Target, Rus Holliday junction resolvase: MISISVPLPAKELSPNARVHWRVKARATKSARENAFAAAIVHGKPMWKAASVLCVFTFKDKRSRDRDNLLSSLKAVFDGLADAGVVANDSALTYKPVEITAPDKANPRVVIYIEETK

Starting nanobody, numbered sequentially along the chain: QVQLQESGGGLVQAGGSLRLSCKASGILLRFLATTWYRQAPGKERELVALIFSSGNTRTVDSVKGRFTISRDNVQNTVYLEMNNLKPEDTAVYYCNALAPRGREEYWGQGTQVTVSS

Computed backbone of the complex, before any changes:
């Protein structure tokens, strides 16, 4: 099992965001690079199949659309593939997203990745 | 044939500075993620700093503000500028280059950095 911590996805990465392509491209690159940096310390298992559990911690208790949360992490999953955790992001099976109690000091996403057989 | 050659290590007093070089041949670092790792005696190898092909960088908290990673694309060389060195920075420093999706990975032989109190 591997776990990584990344910042909450930028608003531009929401599937509902209406932004110029350059703004979205910059946010995508940043999220992908952050995920790569968090992952490369765990080795290069190149798993052909893996499950992910994404645990969100927000600053507040506002209601969130769980489907949109997972979609906003596409670049993060690409970063896992870049780092060699999985062969590609199509190797991932997604568990239901979890949301914790708020933490104003440390909003984040923790992603748990485990090889599936 | 791809080679990474580290240089610039040595003995320095605490508070001093060194600049490490990682010169590549047979591959262009501008297209790779290049990482400095270090390994102290009896400890596991740890990431210190990373530069992406984009030029964006990451450093670990323990060396933030003291170490700077950079790349010279003309010389095909990645540098680690180490300032305000401490005895705990004593280690063998290794250069690593990683192609996207982890398909190709290269290591240098390492250069010793020794910081005396």
């Amino acid at each position: 099992m591997i776990s990584i911590s990344v910042p909450l996805p930028a608003k531009e990465l929401s599937p509902n965001a209406r932004v110029h392509w350059r703004v979205k491209a910059r946010a995508t690159k940043s999220a992908r690079e952050n995920a790569f940096a968090a992952a490369i310390v765990h080795g290069k298992p190149m798993w052909k199949a893996a499950s992910v559990l994404c645990v969100f911690t927000f600053k507040d208790k506002r209601s969130r659309d769980r489907d949109n949360l997972l979609s906003s992490l596409k670049a993060v999953f690409d970063g896992l593939a870049d780092a060699g955790v999985v062969a590609n992001d199509s190797a991932l099976t997604y568990k239901p997203v979890e949301i914790t109690a708020p933490d104003k000091a440390n909003p984040r996403v923790v992603i748990y990745i485990e090889e599936t057989k | 044939q791809v080679q990474l050659q580290e240089s610039g290590g040595g003995l320095v007093q605490a508070g001093g500075s060194l600049r490490l070089s990682c010169k590549a041949s047979g591959i262009l670092l501008r297209f790779l993620a290049t990482t400095w790792y270090r390994q102290a005696p009896g400890k596991e190898r740890e990431l210190v700093a990373l530069i992406f092909s984009s030029g964006n960088t990451r450093t670990v908290d323990s060396v933030k503000g003291r170490f700077t990673i950079s790349r010279d694309n003309v010389q095909n060389t990645v540098y680690l500028e180490m300032n305000n060195l401490k005895p705990e920075d004593t280690a063998v420093y290794y250069c690593n280059a990683l192609a996207p999706r982890g398909r190709e990975e290269y290591w240098g032989q390492g250069t010793q950095v020794t910081v005396s109190s």

All structures and binding effects here were computed, not measured, and could be mistaken.

## Design 1

Leu50→Asp + Phe52→His / Rus: predicted to be strongly unfavorable. In the starting binder's CDR2, Leu50 lay against target Phe36 and Ala37, and Phe52 against target Glu33 and Phe36. The variant could not be placed reliably. Polar replacements probably suited this largely nonpolar helical patch poorly, though neither swap was isolated. The starting design remained the incumbent.

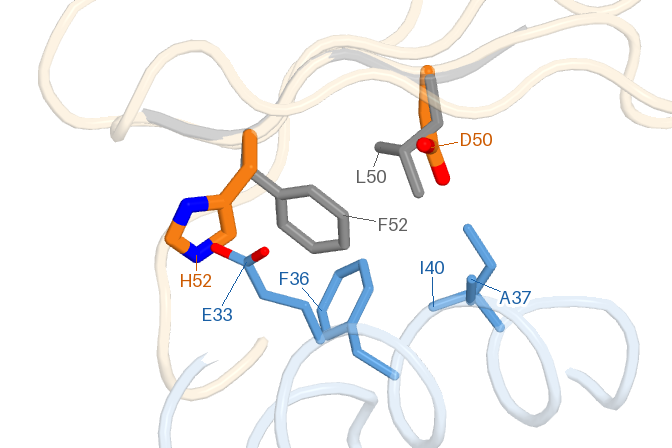
Leu50→Asp + Phe52→His laid onto the earlier pose, with old side chains gray, new ones orange, and target Glu33, Phe36, Ala37 and Ile40 blue. Each close-up shows one of several predicted models, with close polar atoms joined by dashes; the text follows the consensus of the predictions, so the two can differ.

## Design 2

Predicted binding change for Asn56→Ser: an increase. Asn56 in CDR2 had rested against target Glu33 and hydrogen-bonded to it. Serine kept that bond and, in this model, also bonded to target Lys29. Its compact hydroxyl side chain may have fitted more easily beside the helix. This design became the incumbent.

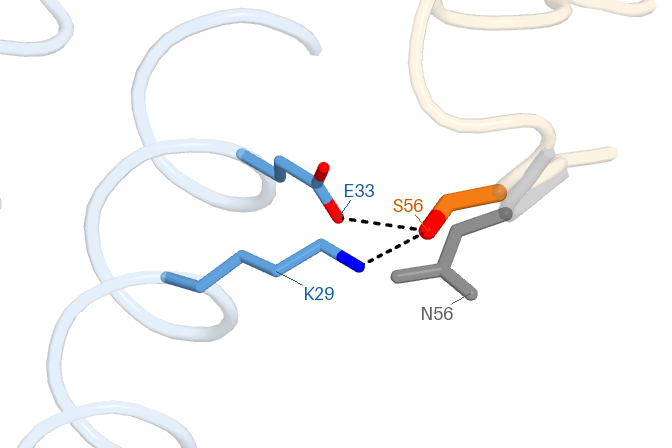
Asn56→Ser beside target Lys29 and Glu33.

## Design 3

When Phe52→Tyr was introduced, the modelled complex was far weaker. Phenylalanine had covered target Glu33 and Phe36, whereas tyrosine gave no dependable binding geometry. Only a hydroxyl had been added, suggesting that the site lacked either room or a bonding partner for it. The swap was dropped.

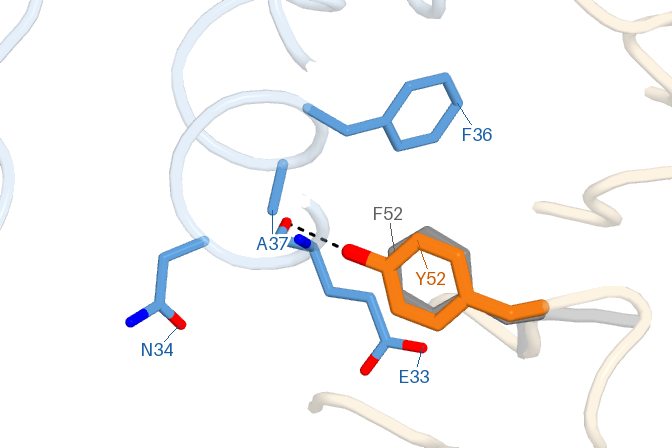
Phe52→Tyr with target Glu33, Asn34, Phe36 and Ala37.

## Design 4

Leu98→Arg + Glu105→Asp / Rus: computed as favorable. In CDR3, Arg98 kept leucine's contacts with target Phe36 and Lys44, reached Ala83, and hydrogen-bonded to the target backbone at Asp82 and Ala83. Asp105 preserved the salt bridge to target Lys44 but lost glutamate's packing there. Binder Pro100 and Arg101 also settled against target Asp82, and binder Arg103 gained a backbone hydrogen bond to Lys44.

Arginine is a good donor to backbone carbonyls, which may have outweighed bringing its positive charge near Lys44, but the gain could be assigned only to the pair. Both swaps were carried forward.

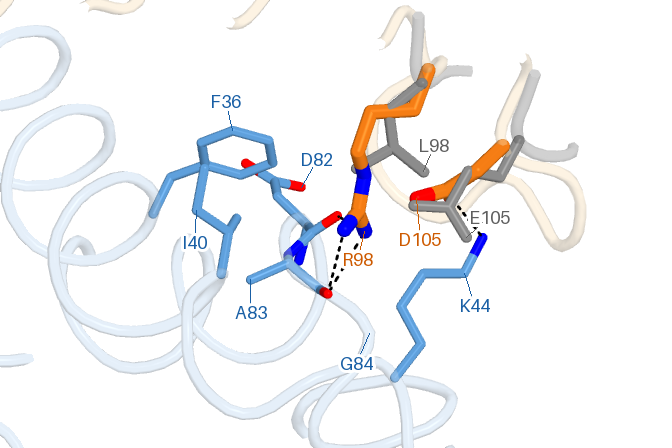
Leu98→Arg + Glu105→Asp among target Phe36, Lys44, Asp82 and Ala83.

## Design 5

Predicted binding change for Arg101→Glu: a large decrease. Although close to target Arg32, this CDR3 arginine had formed salt bridges with target Asp78 and Asp82, leaned on Ala81 and Asp82, and bonded backbone to backbone with Asp82. The glutamate variant had no trustworthy placement, plausibly because an acid now faced other acids. The incumbent stood.

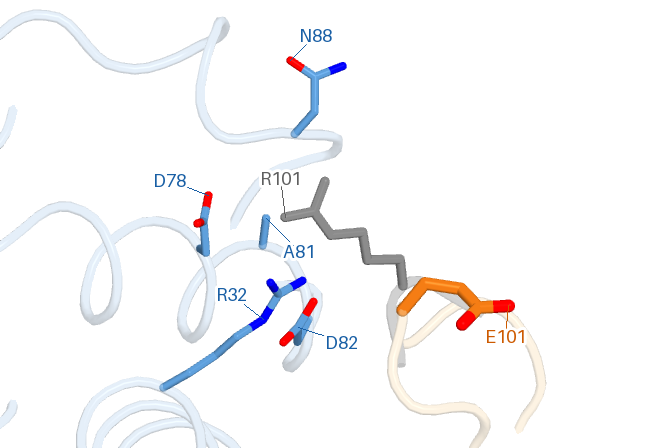
Arg101→Glu overlaid on the earlier pose, with target Arg32, Asp78, Ala81 and Asp82.

## Design 6

With Ser54→Arg + Gly102→Leu, the complex was predicted to be much weaker. Ser54 in CDR2 had hydrogen-bonded to target Glu33, while arginine found no lasting partner despite its complementary charge. In CDR3, the backbone bond from Gly102 to target Lys44 gave way to a glancing leucine contact. Either lost bond could have mattered, and neither swap was kept.

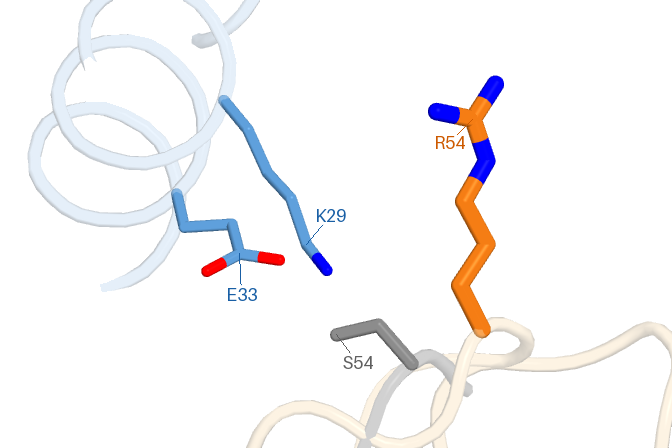
Ser54→Arg near target Lys29 and Glu33.

## Design 7

Arg98→Tyr + Arg101→Lys / Rus: unfavorable in the prediction. Tyr98 occupied much the same patch as arginine and bonded to the backbone of target Asp82, but no longer to that of Ala83. Lys101 held none of arginine's contacts, suggesting that positive charge alone was insufficient there. Binder Arg103 picked up bonds to the target backbone at Ala81 and Ala87, while binder Arg58 lost its salt bridge to Glu33. The incumbent was retained.

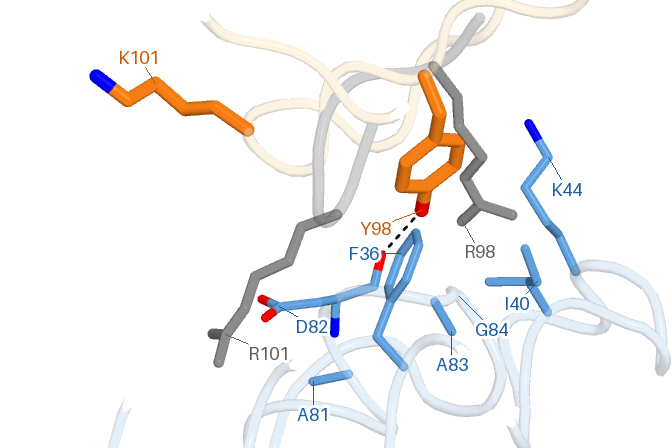
Arg98→Tyr + Arg101→Lys with target Phe36, Lys44, Ala81, Asp82 and Ala83.

## Design 8

Computed binding change for Ala33→Tyr + Ser56→Tyr: a steep decrease. Binder Ala33 in CDR1 had sat against target Phe36, and Ser56 had bonded to target Glu33. No convincing complex emerged with the tyrosines. Large rings in place of small side chains may have crowded the helix at either site. Both were discarded.

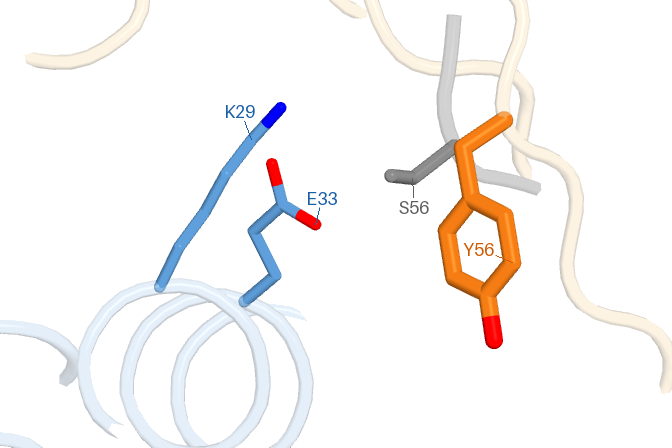
Ser56→Tyr next to target Lys29 and Glu33.

## Design 9

When Leu50→Gly + Glu104→His were introduced, predicted binding was far weaker. Leu50 had covered target Phe36 and Ala37, whereas Glu104 in CDR3 only grazed target Lys44. The variant's position on the target was uncertain. Removing the leucine side chain seemed the likelier cause, though the pair was not separated. The incumbent was unchanged.

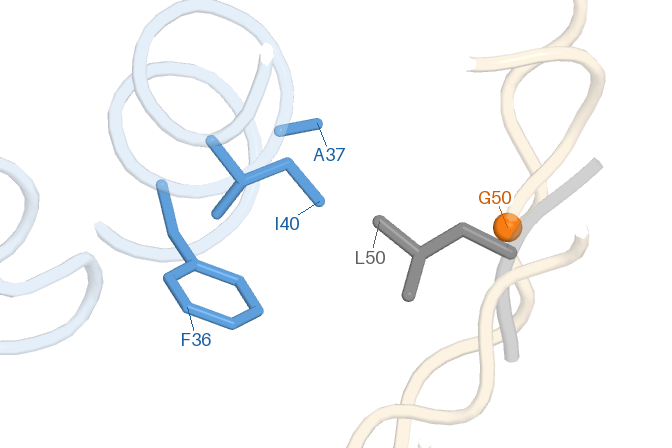
Leu50→Gly facing target Phe36, Ala37 and Ile40.

## Design 10

Ser56→Arg / Rus: predicted to be highly unfavorable. Serine had hydrogen-bonded to target Glu33. Arginine could in principle pair with that acid, yet the variant could not be positioned with confidence. Its bulk, or repulsion from nearby target Lys29, may have interfered. Ser56 stayed.

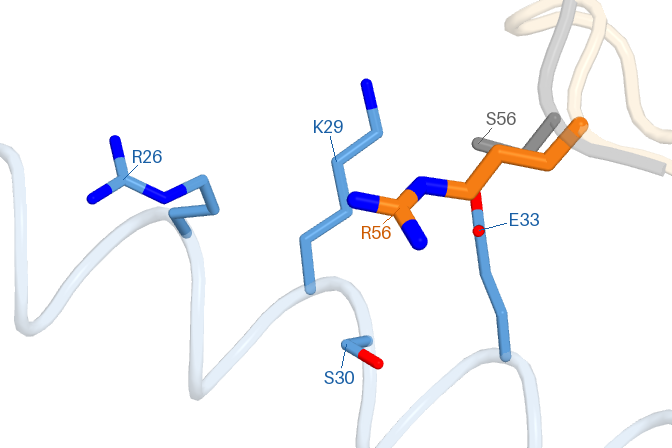
Ser56→Arg with target Arg26, Lys29, Ser30 and Glu33.

## Design 11

Expected binding change for Ser56→Glu + Gly102→Thr: a decrease. Glu56 replaced the hydrogen bond to target Glu33 with a close approach between negative charges. Thr102 lost glycine's backbone bond to target Lys44 and made no stable contact.

Elsewhere in the binder, Arg58 lost its salt bridge to Glu33, and Arg101 lost its packing on target Ala81 and backbone bond with Asp82. New contacts from binder Arg103 to target Ala81 and Ala87 apparently did not compensate. The incumbent held.

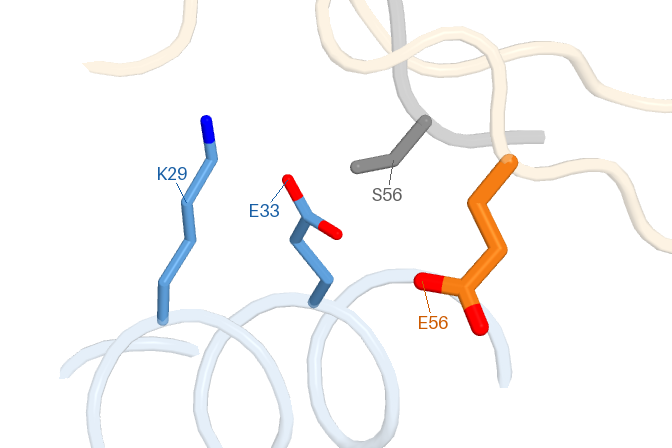
Ser56→Glu beside target Lys29 and Glu33.

## Design 12

With Leu50→Gly + Phe52→Arg in place, the modelled complex was much weaker. These swaps removed the hydrophobic side chains lying over target Glu33, Phe36 and Ala37, and no reliable arrangement resulted. As in design 1, this suggested that the middle of the helix needed nonpolar cover. Neither swap was adopted.

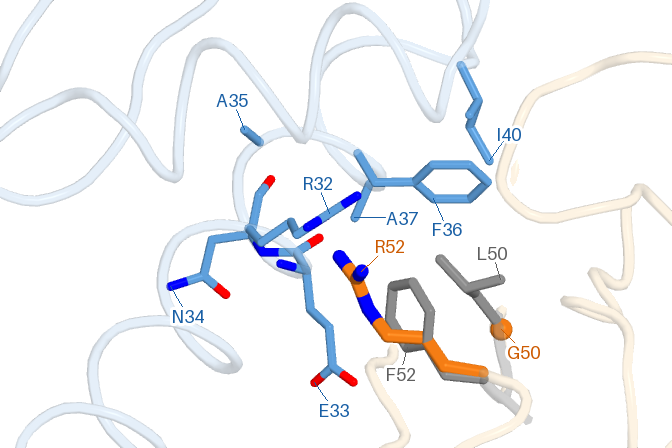
Leu50→Gly + Phe52→Arg superimposed on the earlier pose, with target Glu33, Phe36, Ala37 and their neighbors.

## Design 13

Leu50→Ala + Arg101→Phe / Rus: computed as strongly unfavorable. Alanine shortened the side chain that had reached target Phe36 and Ala37, and phenylalanine could not reproduce the salt bridges to target Asp78 and Asp82. Both losses were plausible causes, but the model was too uncertain to show new contacts. The incumbent remained.

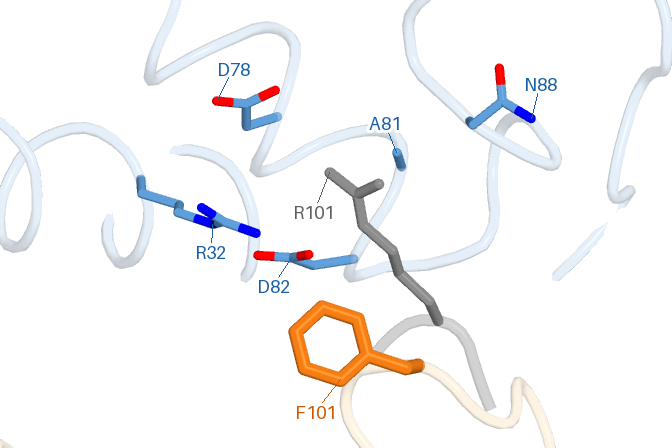
Arg101→Phe laid onto the earlier pose, near target Arg32, Asp78, Ala81 and Asp82.

## Design 14

Predicted binding change for Phe52→Asn: a large decrease. A small amide replaced the ring lying against target Glu33 and Phe36, and the binder no longer had a well-defined position. Together with the tyrosine result, this pointed to a need for both phenylalanine's shape and its nonpolar character. Phe52 was kept.

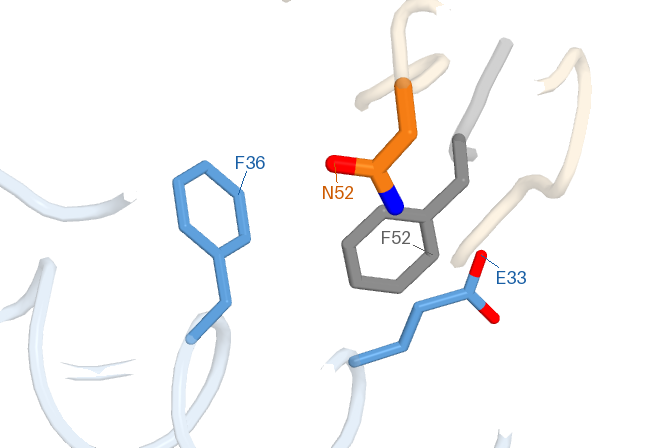
Phe52→Asn opposite target Glu33 and Phe36.

## Design 15

When Leu29→Ser + Glu104→Ile were introduced, the complex was predicted to be tighter. Binder position 29 in CDR1 made no consistent target contact before or after, and position 104 merely brushed target Lys44 in both cases, so their own contacts did not explain the gain.

Elsewhere, binder Leu32 and Arg103 came against target Asp82, and Arg103 bonded to the backbone of Ala81. Binder Leu50, Arg98 and Pro100 lost packing on target Phe36, Lys44 and Asp82, respectively. The loops may have resettled. This design became the incumbent.

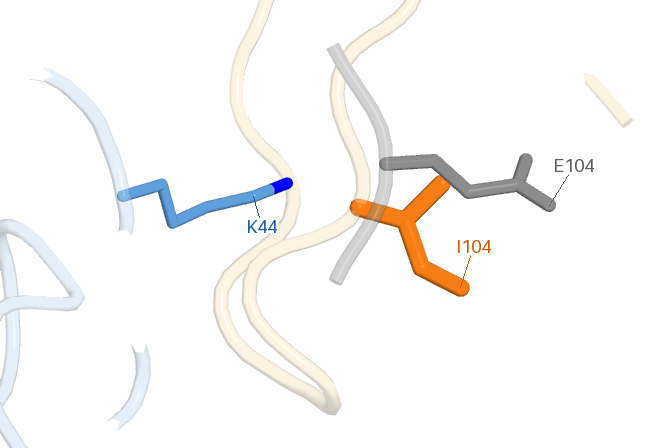
Glu104→Ile near target Lys44.

## Design 16

Ser56→Tyr / Rus: strongly unfavorable in the model. Tyrosine only skimmed target Glu33, where serine had made a hydrogen bond, although binder Leu32 gained contact with target Phe36. Unlike design 8, this isolated the swap, supporting a preference for a small polar residue at 56. The incumbent stood.

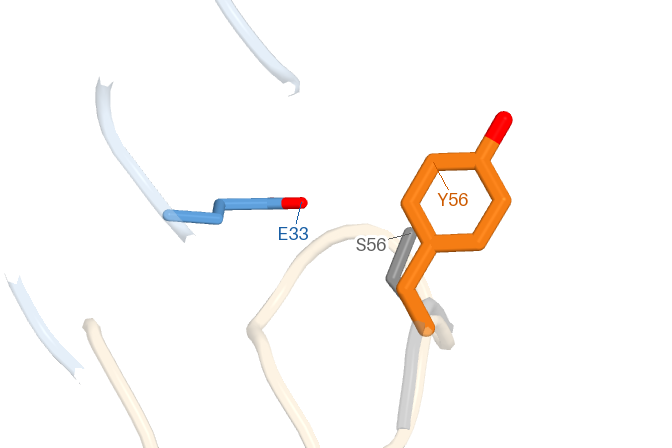
Ser56→Tyr with target Glu33.

## Design 17

Computed binding change for Leu32→Pro: a sharp decrease. Leu32 in CDR1 had rested on target Asp82, whereas proline made only faint contact with target Phe36. Binder Arg98 traded packing on Phe36 for Lys44, and binder Arg103 lost its bond to Ala81 and contact with Asp82. Proline's short ring and restricted backbone may have disturbed the neighboring CDR3. The swap was dropped.

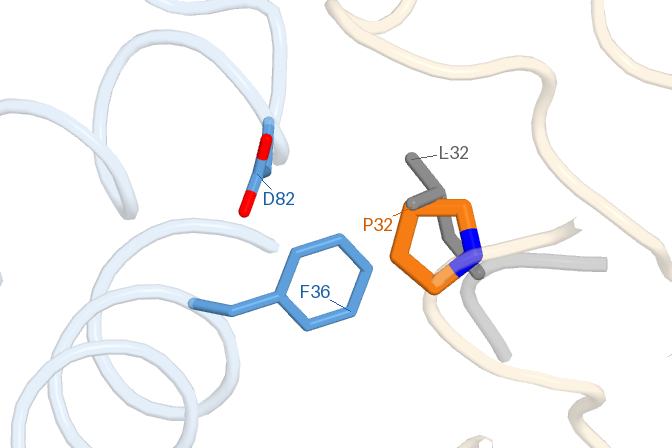
Leu32→Pro with target Phe36 and Asp82.

## Design 18

With Leu32→Ile + Leu50→Ile, the predicted complex was tighter. Ile32 kept the contact with target Asp82 and added Phe36. Ile50 kept target Ala37 and regained Phe36, and binder Arg98 recovered a hydrogen bond to the backbone of Asp82. Branching closer to the backbone may have fitted these hydrophobic side chains better around the target's ring, though their separate shares were unknown. Both swaps were kept.

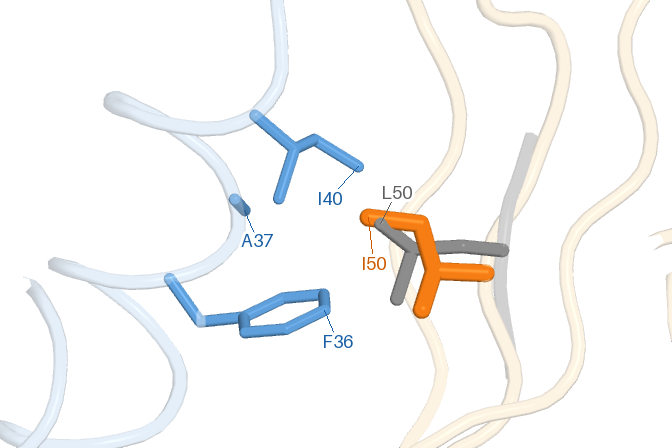
Leu50→Ile against target Phe36, Ala37 and Ile40.

## Final design and target preferences

Design 18 was the best overall, with a confidently modelled interface and predicted binding far better than at the start. It carried Leu29→Ser + Leu32→Ile + Leu50→Ile + Asn56→Ser + Leu98→Arg + Glu104→Ile + Glu105→Asp.

Final sequence: QVQLQESGGGLVQAGGSLRLSCKASGILSRFIATTWYRQAPGKERELVAIIFSSGSTRTVDSVKGRFTISRDNVQNTVYLEMNNLKPEDTAVYYCNARAPRGRIDYWGQGTQVTVSS

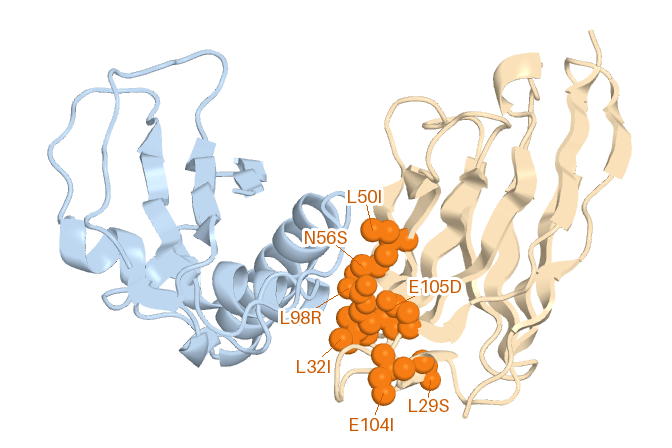
The final complex, with the target pale blue, the binder pale orange, and side chains that differ from the start as orange spheres.

The predictions favored a close hydrophobic fit around target Phe36 and Ala37, supplied by binder Ile32, Ala33, Ile50 and Phe52, with framework Leu47 covering target Ile40 and Val41. Beside this patch, target Glu33 was best served by small hydrogen-bonding side chains, binder Ser54 and Ser56, and by Arg58, which also bonded to target Asn34.

In CDR3, they favored Arg98 and Arg103 bonding to the target backbone from Ala81 to Ala83, and an acid at 105 paired with target Lys44. Binder Arg101 had no steady contact in the final model, but every design replacing it had fared worse, so it appeared worth keeping.

The predictions argued against tyrosine or asparagine at binder position 52, bulky or charged residues at 56, proline at 32 and an acid at 101. On the less certain evidence of paired swaps, they also disfavored tiny or acidic residues at 50, larger ones at 33 or 54, and replacing Gly102.